A nanobody against the bacterial UPF0301 protein E2O60_01860

The binder covers a patch of strands and neighboring loops on the UPF0301 protein E2O60_01860, where greasy and aromatic side chains lie beside acidic ones. Every structure and every effect on binding described here is predicted by computation, not measured.

The target sequence: MTEDKANLVDKCLIATPAIKDPLFASSLVYICEHSKDGTMGLVVNHQTSQTLEDIFIQLDIECLDEAIKQQPVFIGGPVQLEQGFVLHTTTENWQKSAEISPGIHLTSSMDILQAIADNKGPEDYLVILGFSGWAAGQLESELQQNSWLTSASGAELLFHKQPGDKWQMAFDTLGFDISMLSPVSGNA

The starting nanobody: QVQLQESGGGLVQAGGSLRLSCAASGIPISSVDAAWYRQTPGKQRERIAIIYKDGSINYVDSVKGRFTISRDDAKNTMYLQMNSLIPEDTAVYYCNLIRKFKVGDWNFWGRGTQVTVSS

The predicted pose of the binder on its target:
Amino acid sequence: MTEDKANLVDKCLIATPAIKDPLFASSLVYICEHSKDGTMGLVVNHQTSQTLEDIFIQLDIECLDEAIKQQPVFIGGPVQLEQGFVLHTTTENWQKSAEISPGIHLTSSMDILQAIADNKGPEDYLVILGFSGWAAGQLESELQQNSWLTSASGAELLFHKQPGDKWQMAFDTLGFDISMLSPVSGNA
Amino acid sequence: QVQLQESGGGLVQAGGSLRLSCAASGIPISSVDAAWYRQTPGKQRERIAIIYKDGSINYVDSVKGRFTISRDDAKNTMYLQMNSLIPEDTAVYYCNLIRKFKVGDWNFWGRGTQVTVSS
């Protein structure tokens, strides 16, 4: 019962009103890697102005499917913005990939993008630019300062078709009101 | 907070030698890949040498046999020994540390140090 306290892999971070950084305000962050030496996560609910069509053009990938080309591209965080990642559900052997949890994978190789363009990709996926990083001890400090709440994840939350609903969906699993975290209510 | 401090740059005549140092704080140099980059005006920054976390080393062809990358884990410092310098080696040299995750990299950069090789 006591050994799971520090393992945040496959959990979500729910940004509280204490977060003022515009990139992370109202964000839901999926934790992909977590150790004493640092943490990697992906914001999963903030879209860029780009679509998959923009990515395919940049990579010289042909795609003829208009629905695929219109899929949104997300910003996962400020680190390595030139690198695309695909968070997805397939178990195929992709060249540079990691299993985060049973049924949830993260791939950074171009082979998955080619498969998506050919309509042979995973059923559920997010295409994400960049990632969020925390140095050793940084995430723990931010949790102590109530900058984040932690919640369970899952494919239904991560791949929900209305990204703007994800924050509230995750928060609703916690069973309490966000106003319980605010030191001052809003009427001056 | 990770900080990188380069030193050892300067003016040297062709055929001469310099040793660059990169002192790191806030991150163990033994836990990351460590690299030297250089940039000449009007060109992209290029990686010229890397020492991986496992100790393996790679160089670009233009510096092989002339430059040697090394690290001292006890001093948390990376080095670049540069021998047989030529005017084409004139550039700003940058220290780079790379924390690798399974599918992503987090890079840390120094401010750079100027190396000028005169004929």

Residues are numbered sequentially along each chain, not by an antibody scheme. The starting binder grips through CDR3. Its Arg99, Lys102 and Asp105 form hydrogen bonds with the target's Asp37, Glu33 and Gln80, respectively, while its Phe101, Val103 and Trp106 supply most of the packing. Each round mutates the running best and is compared with it.

1. What do p.Asp105Tyr and p.Trp106Met do in CDR3? They bring a large predicted loss. The binder's Asp105 bonds through its backbone to target Gln80, and Trp106 rests on target Val79, Phe131, Gly133 and Trp134. The variant has no reliable placement, and the two mutations cannot be judged separately.

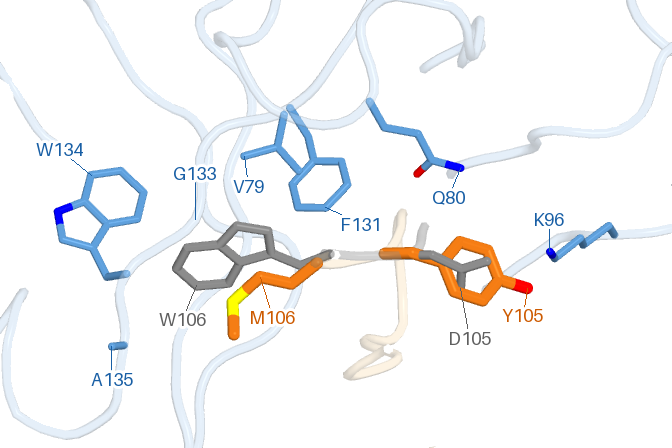
Mutations p.Asp105Tyr and p.Trp106Met are overlaid on the earlier pose near target Val79, Gln80 and Phe131, with old side chains gray, new ones orange and target residues blue. Only one of the repeated predictions is pictured each time, with dashes for its possible hydrogen bonds; only those that persist from model to model count as bonds in the text.

2. How does CDR3 take p.Arg99Gln with p.Trp106Glu? The pair is computed to be highly favorable and becomes the running best. Gln99 keeps arginine's hydrogen bond to the backbone of target Asp37 and adds one to that of Trp134, while Glu106 retains only Val79 from tryptophan's partners. The binder shifts, bringing its CDR1 residues Ile27 and Pro28 against target Ala135 and Ala136. Its Lys102 trades packing on target Ala98 for Glu33, and Val103 leaves target Ser97. The new seating may explain the gain, but neither mutation can claim it alone.

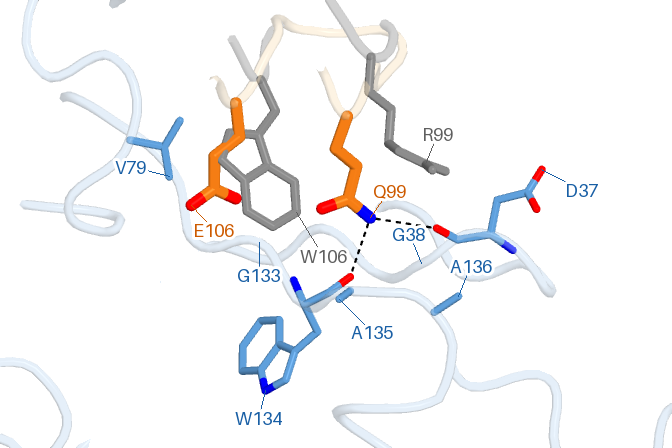
Mutations p.Arg99Gln and p.Trp106Glu appear with target Asp37, Val79 and Trp134.

3. What follows from p.Lys53Glu in CDR2? The binder is predicted to bind far more weakly. Its Lys53 lies against target Asp37 and forms a salt bridge with it. Glutamate would put like charges together, a plausible reason why no dependable pose emerges.

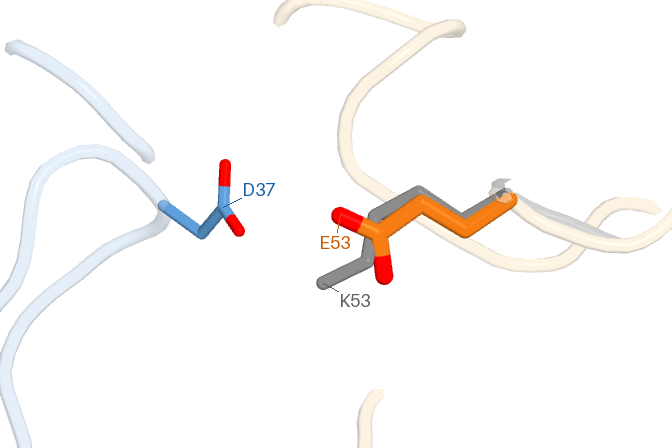
Mutation p.Lys53Glu is overlaid on the earlier pose beside target Asp37.

4. And p.Gln99Arg with p.Gly104Phe, both in CDR3? The result is a predicted loss. Where glycine only grazes the target, Phe104 packs against its Met40, Gln83, Phe85 and Phe131, and binder residues 102 and 103 gain contacts along the target's Lys96 to Ala98. But the pose moves: Arg99 lacks glutamine's backbone bonds, Ile27 and Pro28 leave their target alanines, and Phe101 leaves target Thr39. The added packing apparently fails to repay these losses.

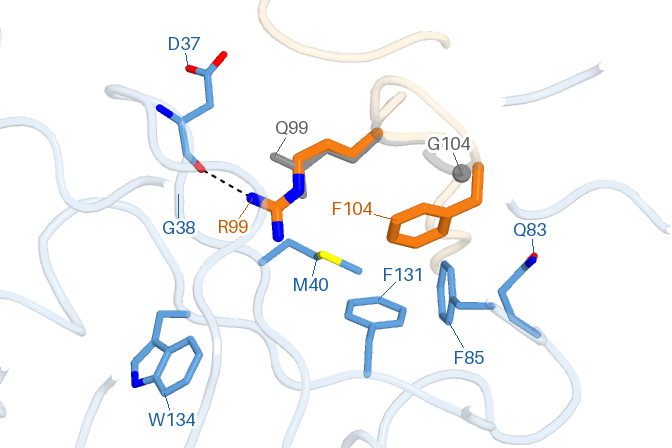
Mutations p.Gln99Arg and p.Gly104Phe appear near target Asp37, Phe85 and Trp134, with the old binder overlaid on the new pose.

5. What does p.Gly104Pro do on its own? It is computed to be highly unfavorable, with no trustworthy pose. The binder's Gly104 merely brushes target Gln80 and Phe131, so there is little contact to lose. Proline's ring may instead forbid a backbone shape that CDR3 needs.

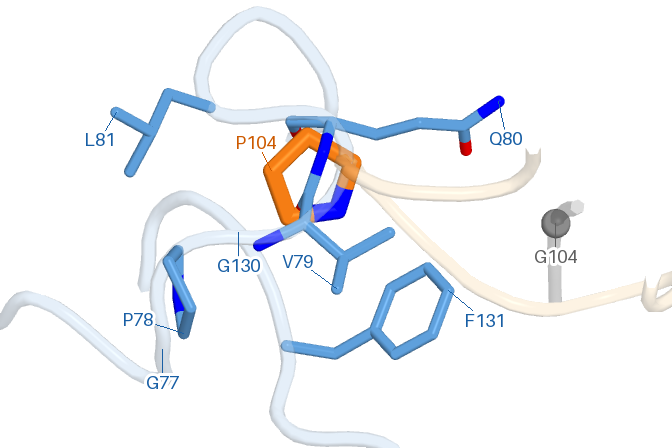
Mutation p.Gly104Pro is overlaid on the earlier pose near target Val79, Gln80 and Phe131.

6. How does p.Pro28Thr in CDR1 fare with p.Gly104Lys? A large loss is predicted, and the binder's placement becomes uncertain. Threonine replaces the rigid ring that sits on target Ala136, while lysine brings a long, charged chain near target Phe131. Either could be responsible.

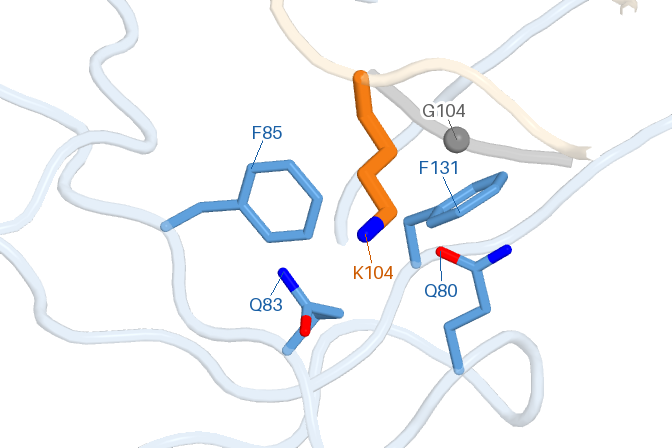
Mutation p.Gly104Lys appears with target Gln80, Gln83, Phe85 and Phe131.

7. What about p.Gly104His with p.Glu106Lys? This variant is predicted to bind much more weakly. It adds a ring where glycine skims target Gln80 and Phe131, and reverses the charge of the residue touching target Val79. Without a credible pose, contacts cannot say which matters.

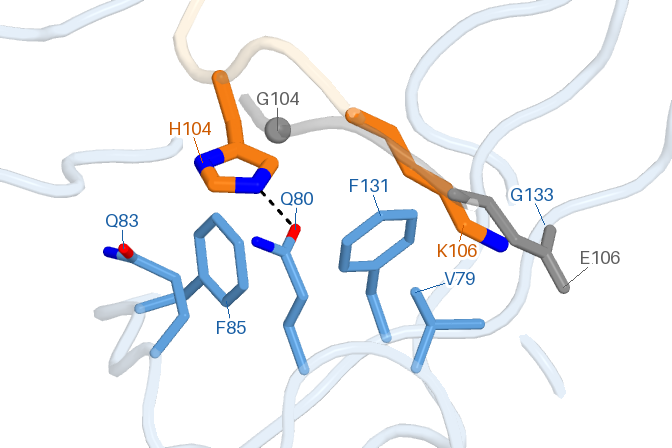
Mutations p.Gly104His and p.Glu106Lys appear with target Val79, Gln80 and Phe131.

8. What comes of p.Ser31Asp in CDR1 with p.Gly104Met? The combination is computed to be strongly unfavorable and yields no settled pose. The binder's Ser31 touches target Asp37, so aspartate could be repelled there, although the added bulk of Met104 may also contribute.

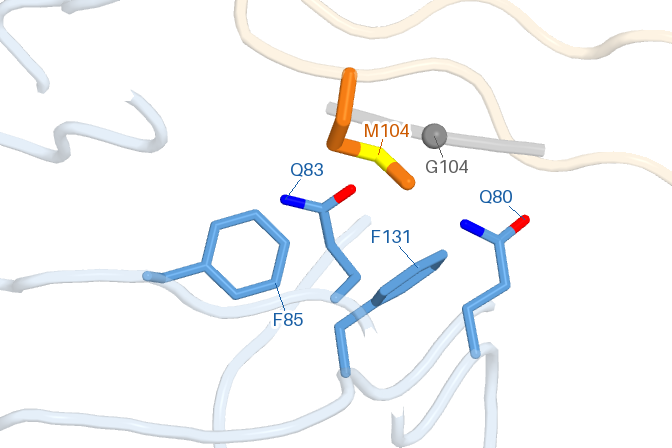
Mutation p.Gly104Met appears with target Gln80, Gln83, Phe85 and Phe131.

9. What is the effect of p.Phe101Val in CDR3? This single mutation gives a large predicted loss. The binder's Phe101 spreads across target Glu33, Thr39, Met40, Phe131 and Gly133, and the variant cannot be placed with confidence. Valine is also hydrophobic, but probably too small to span that surface.

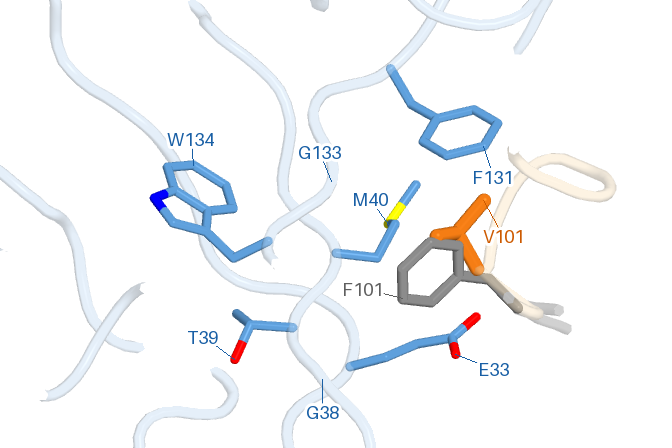
Mutation p.Phe101Val is overlaid on the earlier pose among target Glu33, Thr39, Met40 and Phe131.

10. How do p.Ser31Thr and p.Phe101Asp work together? Binding is predicted to be far weaker, with no reliable pose. Threonine adds only a methyl group beside target Asp37, whereas aspartate replaces the binder's aromatic ring with a negative charge near target Glu33. Round 9 makes position 101 the likelier cause.

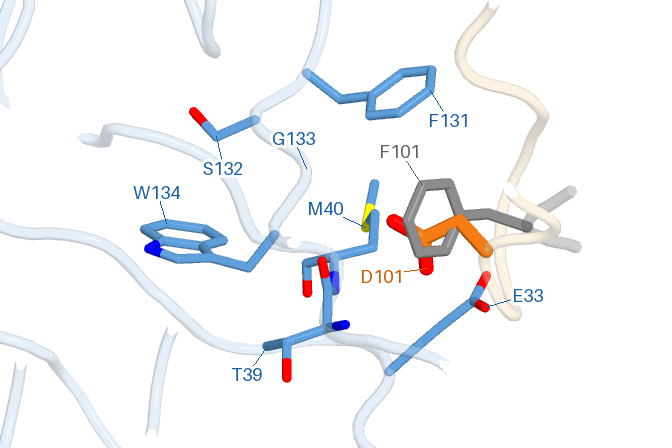
Mutation p.Phe101Asp is overlaid on the earlier pose near target Glu33, Met40 and Phe131.

11. What happens with p.Pro28Glu and p.Glu106Lys? They are computed to be very unfavorable. The binder's Lys106 keeps target Val79 and adds packing and a hydrogen bond at the backbone of Gly133, but Glu28 finds no lasting partner where proline meets target Ala136. Losing that CDR1 contact may be costly, though lysine also features in round 7's predicted loss.

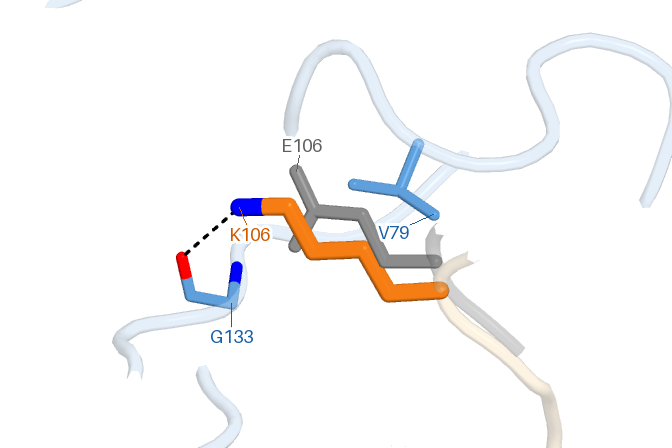
Mutation p.Glu106Lys appears with target Val79 and Gly133.

12. Where does p.Ser31Thr with p.Gly104Pro lead? It leads to a large predicted loss and an unresolved pose. Proline near target Gln80 and Phe131 has this effect alone in round 5, so the result says little about threonine beside target Asp37.

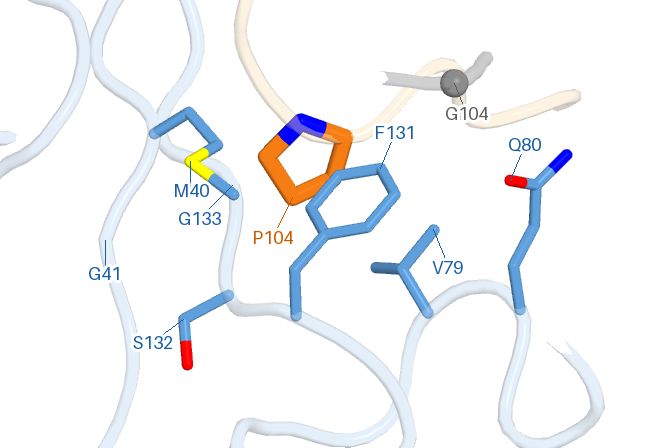
Mutation p.Gly104Pro is overlaid on the earlier pose near target Met40, Gln80 and Phe131.

13. What does p.Gly104Asn do? It is computed to be about neutral, so the running best keeps glycine. Asn104 reaches target Met40, Phe85 and Phe131, the binder's Lys102 gains target Ala98, and its Val103 gains target Lys96 and Ser97. A side chain evidently can fit here, but the contacts do not explain why the extra packing brings no predicted gain.

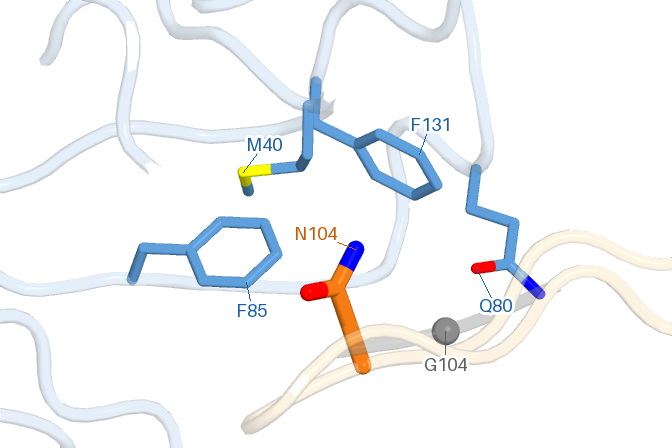
Mutation p.Gly104Asn appears with target Met40, Gln80, Phe85 and Phe131.

14. How does the binder respond to p.Ser31Ile with p.Val103Ala? It is predicted to bind much more weakly and has no convincing pose. Alanine shrinks the CDR3 side chain lying on target Met40, Phe85 and Phe131, while isoleucine puts a greasy group beside target Asp37. Either change could disturb the fit.

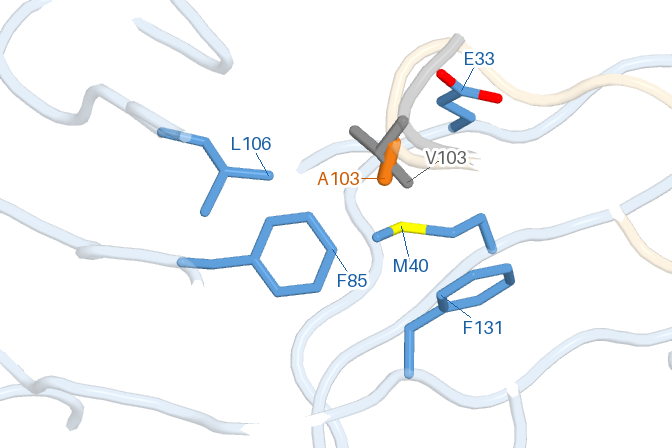
Mutation p.Val103Ala appears with target Met40, Phe85 and Phe131.

15. And p.Val103Leu by itself? The variant is predicted to bind more tightly and becomes the running best. The binder's Leu103 packs against the target's Leu106, in place of valine's contacts with Met40, Phe85 and Phe131. Its longer reach may make a better hydrophobic fit on this strand, though the contacts alone do not establish why.

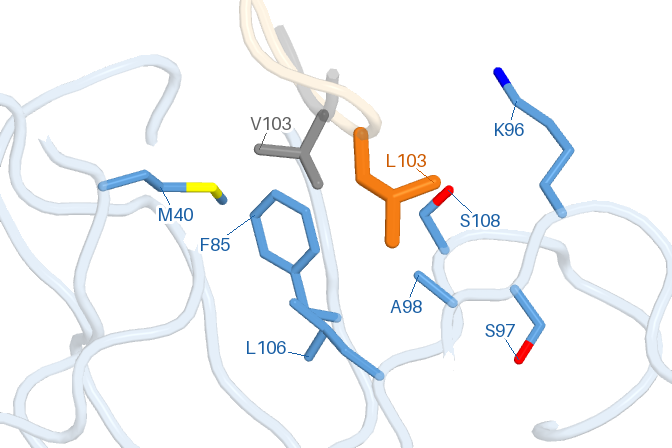
Mutation p.Val103Leu appears with target Met40, Phe85 and Leu106.

16. What does p.Leu103Asp do at the same spot? The predicted loss is large, and no firm pose remains. Aspartate replaces the hydrophobic partner of target Leu106 with a short, charged group, which would probably pay to shed its water and get little in return.

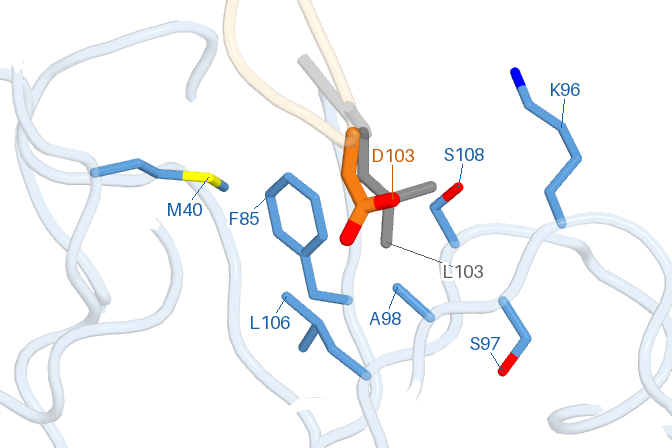
Mutation p.Leu103Asp is overlaid on the earlier pose near target Phe85 and Leu106.

17. What results from p.Lys53Pro with p.Phe101Pro? The pair is computed to be highly unfavorable, leaving the placement in doubt. The binder gives up both its salt bridge to target Asp37 and the ring covering target Glu33, Thr39, Met40 and Phe131. Rounds 3 and 9 suggest that both positions are sensitive, and proline also constrains the backbone.

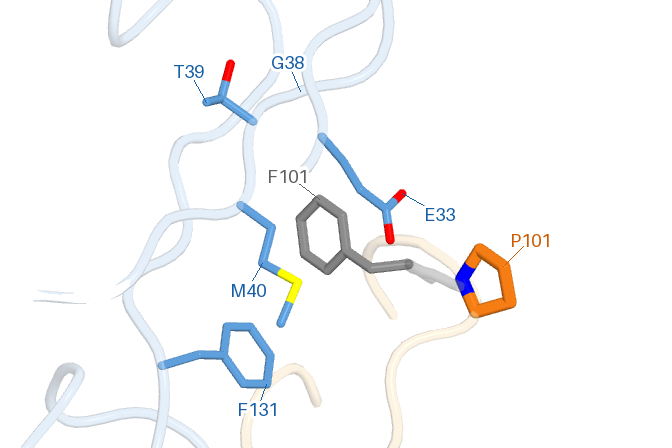
Mutation p.Phe101Pro is overlaid on the earlier pose among target Glu33, Thr39, Met40 and Phe131.

18. How do p.Leu103Phe and p.Glu106Ser compare with the running best? Predicted binding is essentially unchanged, and the pair is not carried forward. The binder's Phe103 keeps target Leu106 and extends to Phe85, Ser97, Ala98 and Ser108, while Ser106 only brushes Val79, glutamate's partner, and Phe131. The mutations may offset each other, or both may be neutral.

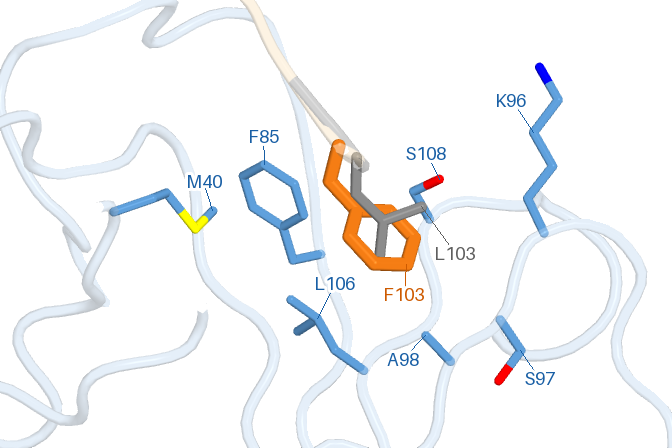
Mutation p.Leu103Phe appears with target Phe85, Ser97, Ala98, Leu106 and Ser108.

The best design overall comes from round 15 and carries p.Arg99Gln, p.Val103Leu and p.Trp106Glu. It shows a large predicted gain over the start, and its modelled interface is moderately confident.

Its sequence: QVQLQESGGGLVQAGGSLRLSCAASGIPISSVDAAWYRQTPGKQRERIAIIYKDGSINYVDSVKGRFTISRDDAKNTMYLQMNSLIPEDTAVYYCNLIQKFKLGDENFWGRGTQVTVSS

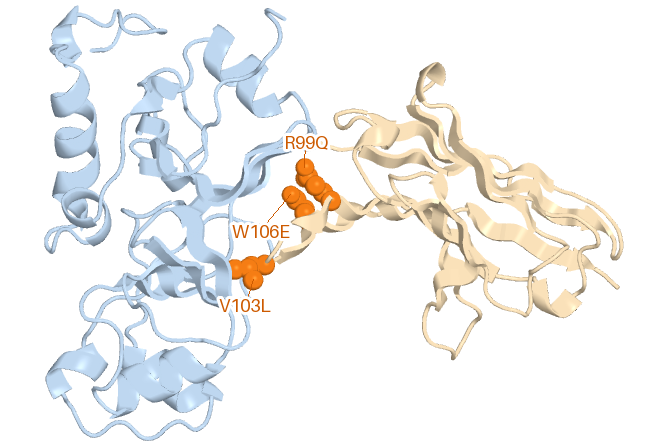
The whole final complex shows the target in pale blue, the binder in pale orange and side chains that differ from the start as orange spheres.

So what does this target want from a binder? The predictions favor a broad aromatic ring at binder position 101, over target Met40 and Phe131, a sizeable hydrophobic residue at 103, facing target Leu106, and a positive charge at 53, beside target Asp37. They favor Gln99, bonded to the target's backbone, together with Glu106, a pairing that seats binder Ile27 and Pro28 on the target's loop alanines. Binder residues 102 and 105 add backbone hydrogen bonds, and glycine or asparagine serves at 104. The predictions disfavor an acid at 53 or 103, a small side chain at 101 and proline at 104. Replacing Pro28 or Ser31, or placing lysine at 106, is suspect, but these changes are seen only alongside other mutations.